# Reviewing a minibinder against a Streptomyces NERD domain protein

The target is a NERD domain-containing protein from Streptomyces, and the sequence used may cover just one domain of it. The site combines the N-terminal helix, a nearby hydrophobic helical surface, a short strand with the residues leading into it, and an arginine-rich helix near the C-terminus. The binder is a 66-residue minibinder with four helices.

Target sequence: MSTTMRARAERVVNTAVYGVATGAAGALVGAFTGGLGWALLIGGAAGVAGGKVGSGRPDSATRANARLTKLTSQELAPLTREGWYLLHGRAIGQDEDRVYHLCVPPTAHLVVVVMNWAWPQGATIFLDGAGELHAGGADASVAVDWVLHAADTVDNALKDRRKELGSTGIAQVLPVHDATVDNNGHVQFHQDHNDEDREINIVQGEALLDKMRTVTKSHNESRRTRRAAHNIFVFLDNAFPLAS

Starting binder: MRLEDDDDEFKLLAALYLEAFFTVDEDDDDEFFADFTDDDRRLFRAFEDQYSLPEVERRFREILAR

Predicted structure:
């Protein structure tokens, strides 16, 4: 690294360190670099669990959500190396019992809403010949309804910021960890929702990463789309807090 | 093997990467790198190829918090 390159890098680092030390990181970096994204990079605590530290023993539903969140987070983890922004363990709307992941590809053309659900252990999830979804006797329509409602909530929040964030689509995914998903681990279920045909991807946990990688096929990645993905991520981190 | 195993060198390259990424339009890269040597530009490109933007942001923040 040349003297010129090092000196420039050190000025940026010193500005960032000063901002962190004074608690003014967002405002100071924003003034220096001219962007909301850069300001929030230094000041933001994206994905950090504030958690229920010091809480009593969690009930069985809270333990199941924590387990499913961990499993889904682990499957998604390699996507960060591929330029994805990941928000783990989020609450959406008034749903206190559901835990979500919000995933933003570096192409920034959509946000993927991933909802954890406690499927019956040992069940097989499949579509019958009529296109009806089966989950080992459980009513799968509840999970579908919840993920569609969550996806709509996120989509409406993004649309309210279209000038700042650009045009962004929405997708919804149900990972499955304790049951078996038919059709080589991927079932596409279609449901009419608000006069649209909505596709819900129900995906075996170990197939989740490969499914997410298909999202960026046929979409260009550039510095502009990576900036857009960052801005969407920061917005989503602020709009949808960690679940209690 | 990653190019930057040292937190100090990673921090300096990450700072430049983030400055370029957030303050420079793609059409203006030549202006941003005008004073850099060819070796500097190769080092910066190797860093870009090794790390994604979210990885750089996370590790840079972690290093600054120490």
């Amino acid at each position: 690294m040349s003297t010129t390159m090092r000196a420039r890098a050190e000025r940026v680092v010193n500005t960032a360190v000063y901002g962190v030390a004074t608690g003014a990181a967002g405002a100071l970096v924003g003034a220096f670099t001219g962007g909301l994204g850069w300001a929030l990079l230094i000041g933001g605590a994206a994905g950090v669990a504030g958690g229920k530290v010091g809480s009593g023993r969690p009930d069985s539903a809270t333990r199941a959500n924590a387990r499913l969140t961990k499993l889904t987070s682990q499957e998604l983890a390699p996507l960060t190396r591929e330029g994805w922004y990941l928000l783990h363990g989020r609450a959406i709307g008034q749903d206190e019992d559901r835990v979500y992941h919000l995933c933003v590809p570096p192409t920034a053309h959509l946000v993927v809403v991933v909802m954890n659900w406690a499927w019956p252990q040992g069940a097989t999830i499949f579509l019958d010949g009529a296109g009806e979804l089966h989950a080992g006797g459980a009513d799968a329509s509840v999970a579908v309804d919840w993920v569609l409602h969550a996806a709509d909530t996120v989509d409406n929040a993004l649309k309210d910021r279209r000038k700042e964030l650009g045009s962004t689509g929405i997708a919804q995914v149900l990972p499955v960890h304790d049951a078996t998903v038919d059709n080589n681990g991927h079932v596409q279920f279609h449901q009419d929702h608000n006069d649209e045909d909505r596709e819900i991807n129900i995906v075996q946990g170990e197939a989740l990463l490969d499914k997410m990688r298909t999202v960026t096929k046929s979409h260009n990645e550039s510095r502009r789309t990576r900036r857009a993905a960052h801005n969407i991520f920061v917005f989503l981190d602020n709009a949808f807090p960690l679940a209690s | 093997m990653r190019l930057e195993d040292d937190d100090d060198e990673f921090k300096l390259l990450a700072a430049l990467y983030l400055e370029a990424f957030f303050t420079v339009d793609e059409d203006d890269d030549d202006e941003f790198f005008a004073d850099f040597t060819d070796d500097d530009r190769r080092l910066f490109r190797a860093f870009e190829d090794q790390y994604s933007l979210p990885e750089v942001e996370r590790r840079f923040r972690e290093i600054l918090a120490r």

All structures and binding changes here come from computational predictions of each variant's interface, not from measurement. Each candidate mutates the working design, the best binder so far, which at first is the starting sequence.

## Val24Phe + Asp40Ile + Ser52Tyr

The backbone of Val24, in a loop, hydrogen-bonds to the target's Arg223 and Arg227. Asp40, in helix 3, hydrogen-bonds to target Ser2, and Ser52, in another loop, to the backbone of target Thr80.

The computed result is much weaker binding, and the candidate is dropped. The model cannot place it reliably. Isoleucine lacks aspartate's hydrogen-bonding groups and the aromatics may crowd their loops, but the effects cannot be separated.

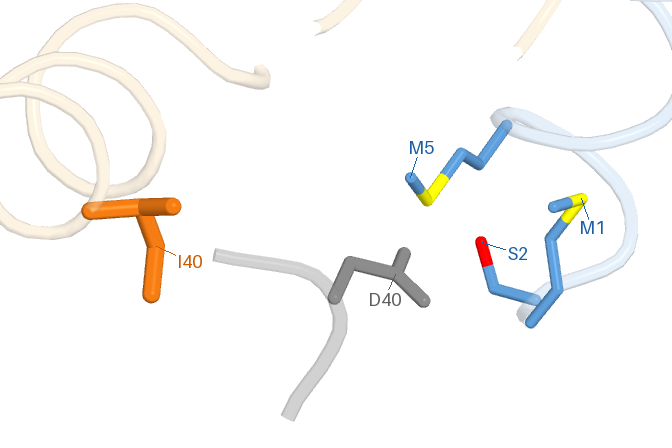
Asp40Ile overlaid on the earlier pose near Met1, Ser2 and Met5, with the old side chain gray, the new one orange and target residues blue. The close-ups each come from a single predicted structure, whose polar contacts are dashed; the description keeps to bonds found in a majority of the models.

## Glu26Ile + Ser52Trp

Loop residue Glu26 hydrogen-bonds to the backbone of target Arg223, while Ser52 lies against target Arg81 and bonds to Thr80.

In this variant, the predicted association is far weaker than in the working design. No dependable pose emerges. Both mutations remove a hydrogen-bonding oxygen, and tryptophan may be too large for the serine's place.

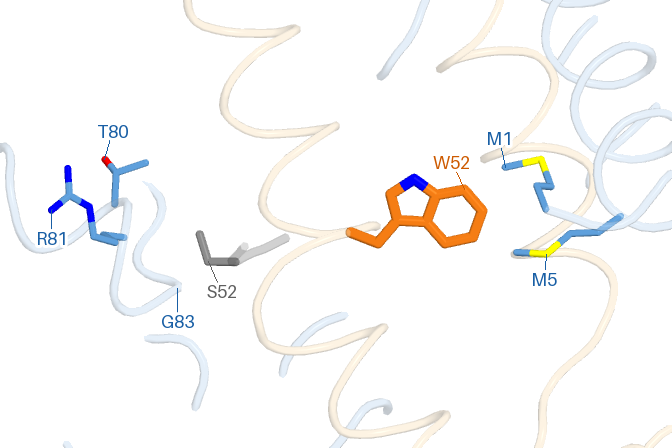
Ser52Trp overlaid on the earlier pose near target Thr80, Arg81 and Gly83.

## Lys11Trp + Glu26Tyr + Ser52Trp

Lys11, in helix 1, rests against target Val13. Glu26 and Ser52 meet the target at Arg223 and Thr80, as before.

With these mutations, the modelled complex weakens sharply and its arrangement becomes uncertain. Ser52Trp is shared with the previous candidate, which makes it a suspect, though either of the other aromatics could contribute.

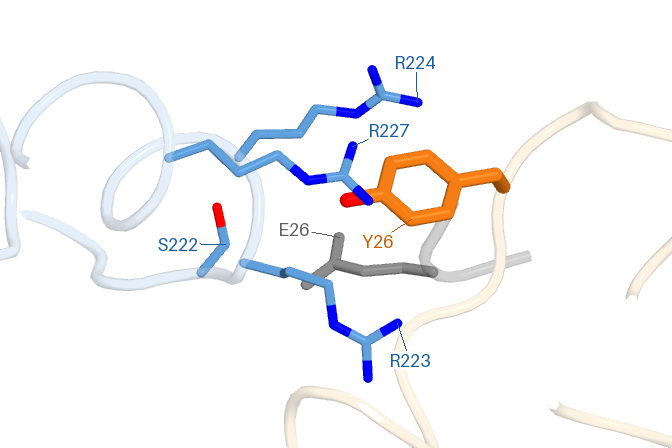
Glu26Tyr overlaid on the earlier pose near target Arg223, Arg224 and Arg227.

## Phe32Leu + Asp40Gln + Glu55Arg

Phe32, in helix 2, lies against target Arg8 and bonds to it through the backbone. Asp40 holds target Ser2, and Glu55, in helix 4, forms a salt bridge with target Arg81.

This variant is predicted to bind much less strongly than the working design. Its position on the target is unresolved. Placing arginine opposite Arg81 probably turns attraction into repulsion, alongside the loss of a ring at 32 and a charge at 40.

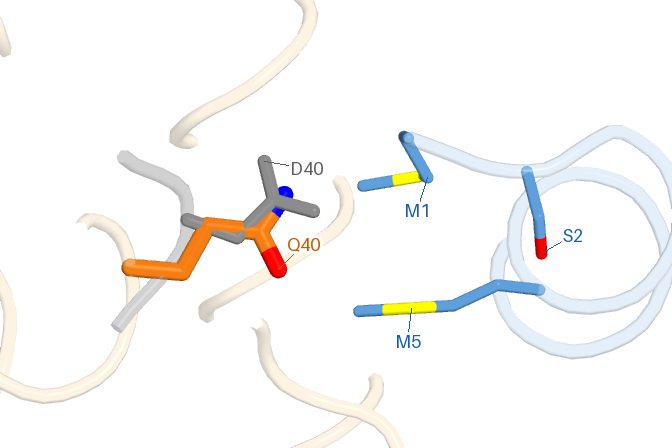
Asp40Gln beside target Met1, Ser2 and Met5.

## Leu12His + Leu18Glu

Both leucines belong to helix 1. Leu12 nestles among the target's Met1, Arg6, Ala9 and Glu10, and Leu18 leans on target Trp38.

The calculation gives far weaker binding, with no trustworthy pose. Polar side chains are costly to bury, which probably makes them poor substitutes for these leucines.

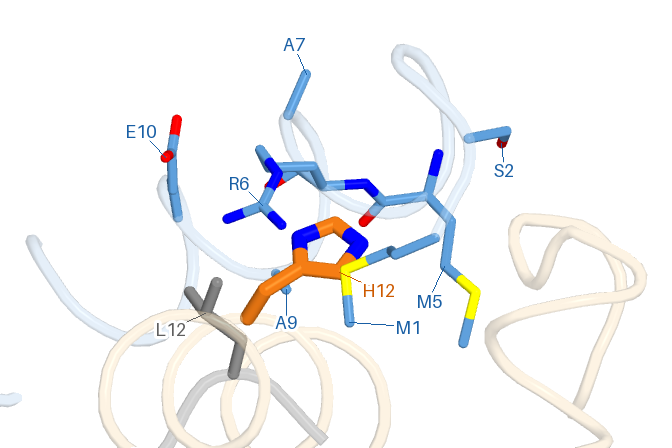
Leu12His overlaid on the earlier pose near target Met1, Arg6, Ala9 and Glu10.

## Phe21Ile + Glu48Gln

Phe21, in helix 1, lies against the target's Arg223, Arg226 and Arg227, and its backbone bonds to Arg227. Glu48, in helix 3, only grazes Arg223.

The predicted association is stronger here, and this candidate becomes the working design. Ile21 keeps the backbone bond but gives up the ring's contacts, while Gln48 has no consistent partner. Elsewhere, binder Glu9 gains a salt bridge to target Arg6, Leu18 reaches target Ile42 and Phe22 meets target Arg227. Val24 loses its bond to target Arg223, and Phe36 its contact with target Arg8. The smaller residue at 21 may let the helix settle differently, but neither mutation is tested alone.

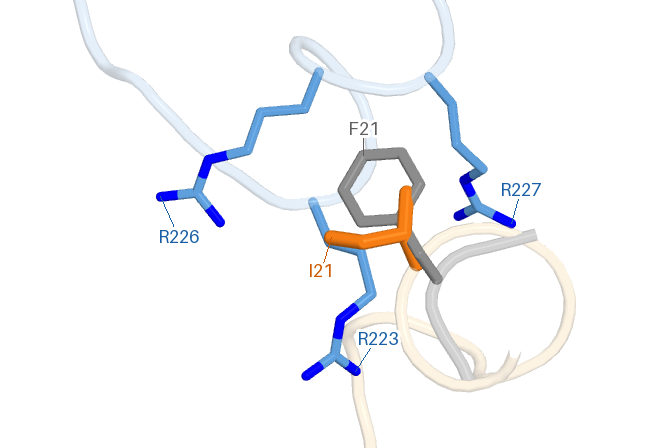
Phe21Ile beside target Arg223, Arg226 and Arg227.

## Glu26Asp + Pro54Ala + Glu57Leu

Glu26 still bonds to the backbone of target Arg223. In helix 4, Pro54 covers the target strand from Gly83 to Tyr85, and Glu57 hydrogen-bonds to target Tyr85 and His230.

The modelled complex weakens greatly, and the working design stands. The binder has no well-defined placement. Leucine cannot make glutamate's hydrogen bonds, alanine offers the strand less surface, and aspartate has a shorter reach, so each is a plausible cause.

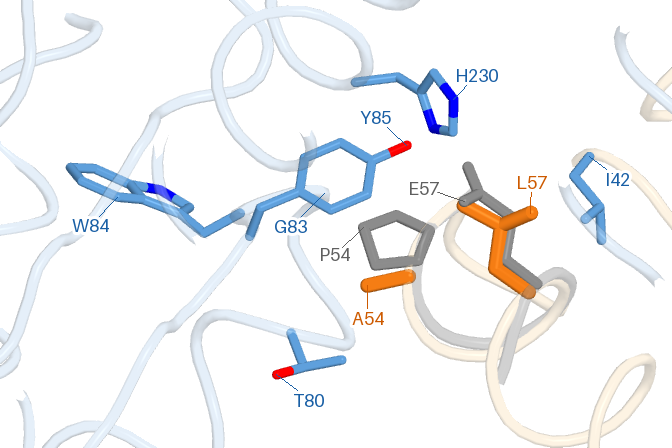
Glu57Leu and Pro54Ala overlaid on the earlier pose near target Gly83, Trp84, Tyr85 and His230.

## Thr23Val + Asp29Tyr + Phe60Ile

Thr23, in helix 1, touches target Trp38. Asp29, in helix 2, forms a salt bridge with target Arg223, and Phe60, in helix 4, contacts target Val13, Ala16 and Ile42.

This variant is expected to bind about as strongly as the working design, and it is not carried forward. Val23 has no lasting contact, Tyr29 lies against Arg223, and Ile60 shifts to target Val17. Binder Glu26 and Asp35 gain salt bridges to target Arg223 and Arg8, respectively. These may offset the lost Asp29 bridge and some lost helix 1 contacts.

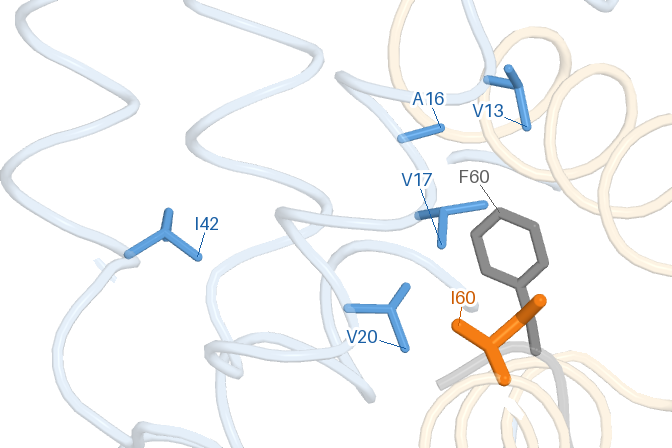
Phe60Ile beside target Val13, Ala16, Val17 and Ile42.

## Glu55Ala + Glu57Asn

On helix 4, Glu55 pairs with target Arg81, and Glu57 bonds to target Tyr85 and His230.

Computed binding falls steeply, and the model settles on no reliable pose. Alanine cannot form the salt bridge, and asparagine, though polar, is shorter than glutamate and uncharged. This part of the target may need one or both acids.

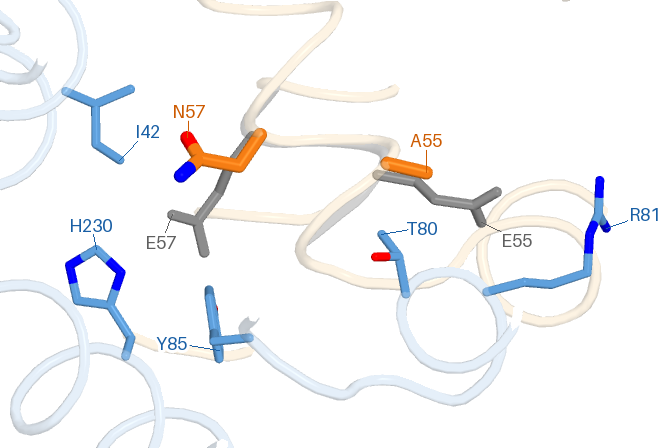
Glu57Asn and Glu55Ala overlaid on the earlier pose near target Arg81, Tyr85 and His230.

## Leu12Pro + Asp40Leu

Leu12 sits against the target's N-terminal helix, and Asp40 bonds to target Ser2 while touching Met5.

The predicted association is much weaker than in the working design, and the docking is uncertain. Proline likely distorts helix 1 while removing leucine's close fit, and leucine at 40 has no polar group to offer Ser2.

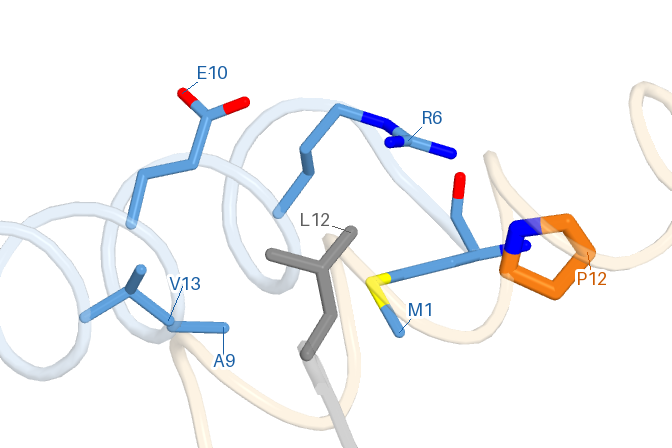
Leu12Pro overlaid on the earlier pose near target Met1, Arg6, Ala9 and Glu10.

## Ala15Gly + Glu19Gln + Ala20Phe

All three positions lie in helix 1. Ala15 touches target Ala9 and Val12. Glu19 forms a salt bridge with target Arg8 and contacts Val12 and Trp38, while Ala20 just brushes target Arg223.

The modelled complex strengthens greatly, and this becomes the working design. Gly15 makes only glancing contact, Gln19 stays against Val12 without the salt bridge, and Phe20 lies against Arg223. Binder Asp35 now pairs with Arg8, and Val24 regains its backbone bond to Arg223. Glu26 loses its hydrogen bond there, and Leu64 its contact with target Val20.

Aromatic rings sit well against arginine, so Phe20 is a plausible contributor, with Asp35 perhaps taking over Glu19's role. No variant isolates any of the three mutations.

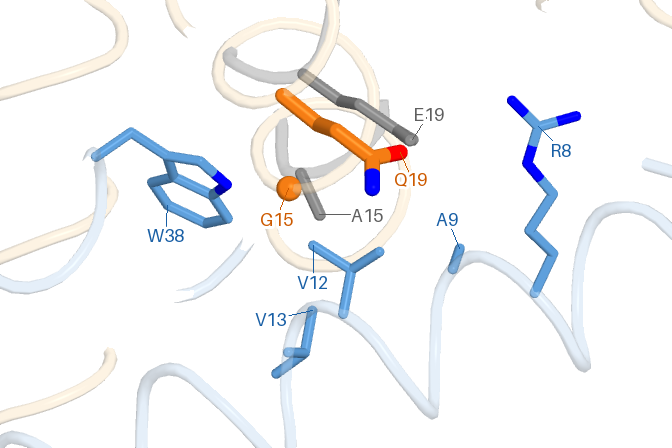
Glu19Gln and Ala15Gly beside target Arg8, Ala9, Val12 and Trp38.

## Asp25Glu + Asp35Pro + Glu57Pro

Loop residue Asp25 makes only slight contact with target Arg223. Asp35, also in a loop, touches target Thr4 and pairs with Arg8. Glu57 bonds to target Tyr85 and His230.

This variant is predicted to bind far less strongly than the working design. Its pose cannot be trusted. The prolines remove acids that engage the target, and the one at 57 probably disturbs helix 4 as well.

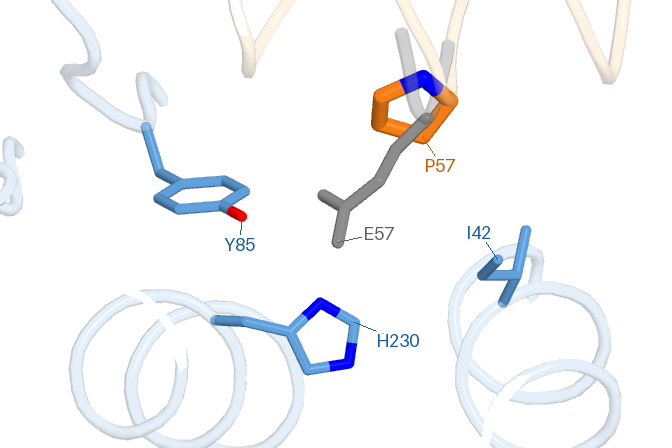
Glu57Pro overlaid on the earlier pose near target Ile42, Tyr85 and His230.

## Lys11Tyr + Asp29Gln + Ser52Asp

Lys11 touches target Val13, Asp29 pairs with target Arg223, and Ser52 bonds to the backbone of target Thr80.

The computed outcome is a large loss of binding, with no clear placement. An earlier candidate tolerates losing the Asp29 bridge, which points tentatively to the other mutations. Aspartate at 52 is fairly small but, unlike serine, cannot donate a side-chain hydrogen bond, so size may not be all that matters there.

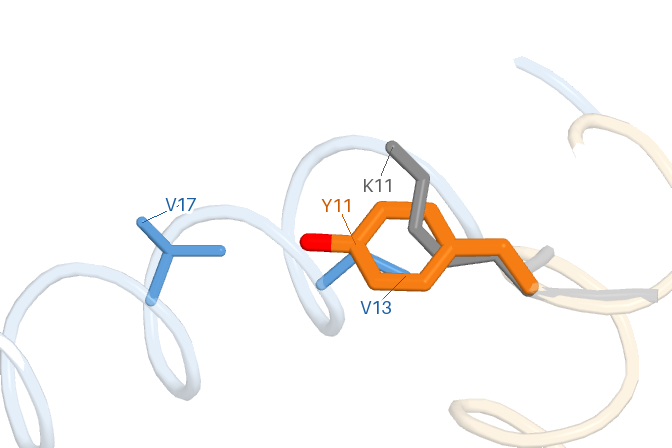
Lys11Tyr overlaid on the earlier pose near target Val13 and Val17.

## Asp35Gln + Pro54Tyr

Asp35 forms its salt bridge with target Arg8, and Pro54 fits against target Gly83 and Tyr85.

The predicted association is far weaker, and the binding geometry is left in doubt. Glutamine gives up the charge that complements Arg8. Since candidates with either alanine or tyrosine at 54 fare poorly, proline's particular shape may also matter.

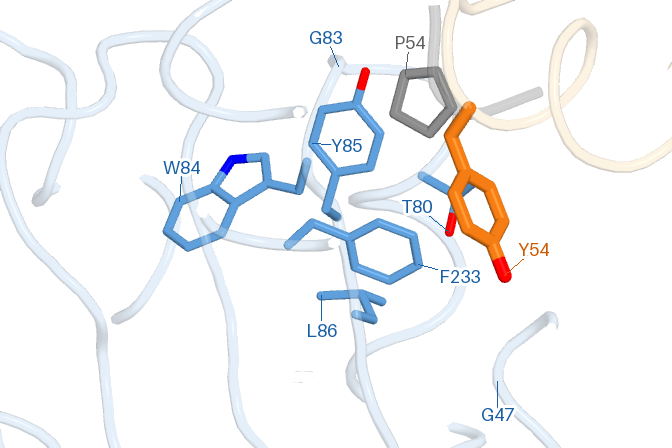
Pro54Tyr beside target Gly83, Trp84 and Tyr85.

## Leu18Val + Asp40Glu

Leu18 rests on target Trp38, and Asp40 hydrogen-bonds to target Ser2, including its backbone.

The modelled complex weakens markedly, so the working design stays. Yet Val18 keeps Trp38 and adds target Leu41, and Glu40 keeps the Ser2 bonds. Binder Phe22 gains target Gly37, while Phe60 trades target Ala16 for Leu41. The contacts do not explain so large a drop.

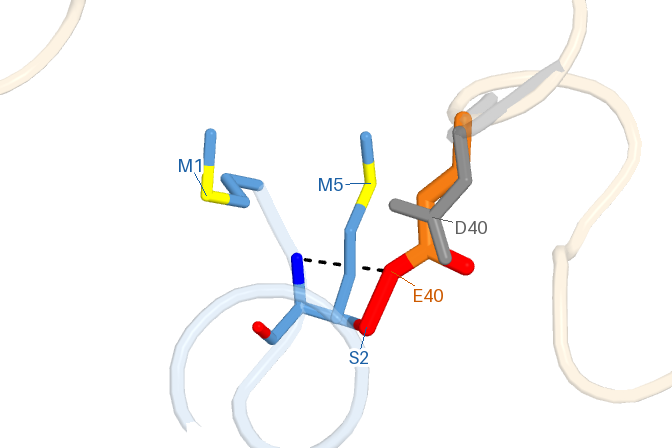
Asp40Glu beside target Met1, Ser2 and Met5.

## Leu16Ala + Glu57Lys

Leu16, in helix 1, contacts target Met5 and Ala9. Glu57 retains its bonds to target Tyr85 and His230.

This variant is expected to bind much less strongly than the working design and is dropped. The model finds no convincing pose. Alanine probably leaves a gap against the target helix, while lysine reverses the charge at 57 and cannot accept hydrogen bonds as glutamate does.

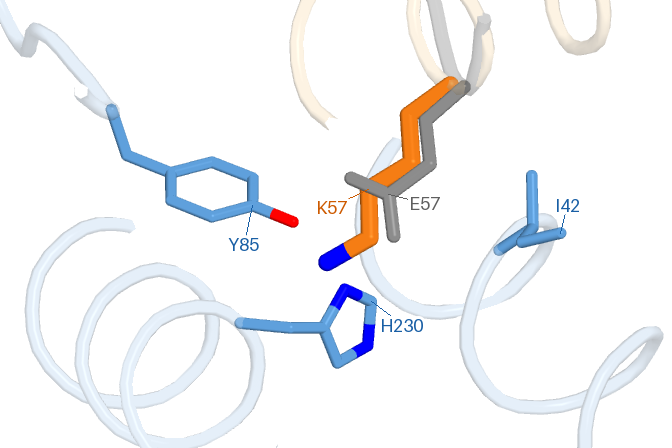
Glu57Lys overlaid on the earlier pose near target Ile42, Tyr85 and His230.

## The resulting design

The best design carries Ala15Gly + Glu19Gln + Ala20Phe + Phe21Ile + Glu48Gln. It is predicted to bind far more strongly than the starting binder, and its interface is modelled with confidence.

Final binder: MRLEDDDDEFKLLAGLYLQFIFTVDEDDDDEFFADFTDDDRRLFRAFQDQYSLPEVERRFREILAR

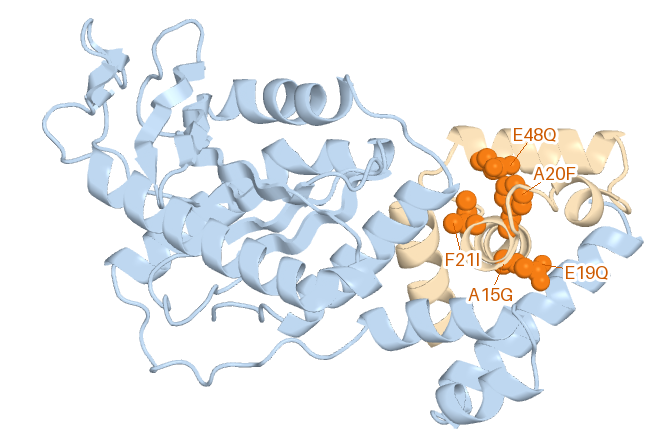
The whole final complex, with the target pale blue, the binder pale orange and the side chains that differ from the start as orange spheres.

## What this target wants from a binder

Every candidate combines mutations, so preferences at single positions are inferences. Along the target's N-terminal helix and Trp38, the predictions favor a hydrophobic face, with leucines at binder positions 12, 16 and 18. Acids flank it: Glu9 for target Arg6, Asp35 for Arg8 and Asp40 for Ser2.

At target Arg223 and Arg227, they favor Phe20 with Ile21, in the company of Gly15, Gln19 and Gln48. Near target Thr80, Arg81, Tyr85 and His230, they favor the small hydroxyl of Ser52, the compact ring of Pro54, and glutamates at 55 and 57. Every candidate that changes position 40, 52 or 57 is predicted to bind much more weakly, whereas 23, 29 and 60 tolerate one joint change.

The predictions argue against polar or shortened replacements for the interface leucines, prolines at 12 or 57, bulky rings at 52 or 54, and positive charges in place of the helix 4 glutamates.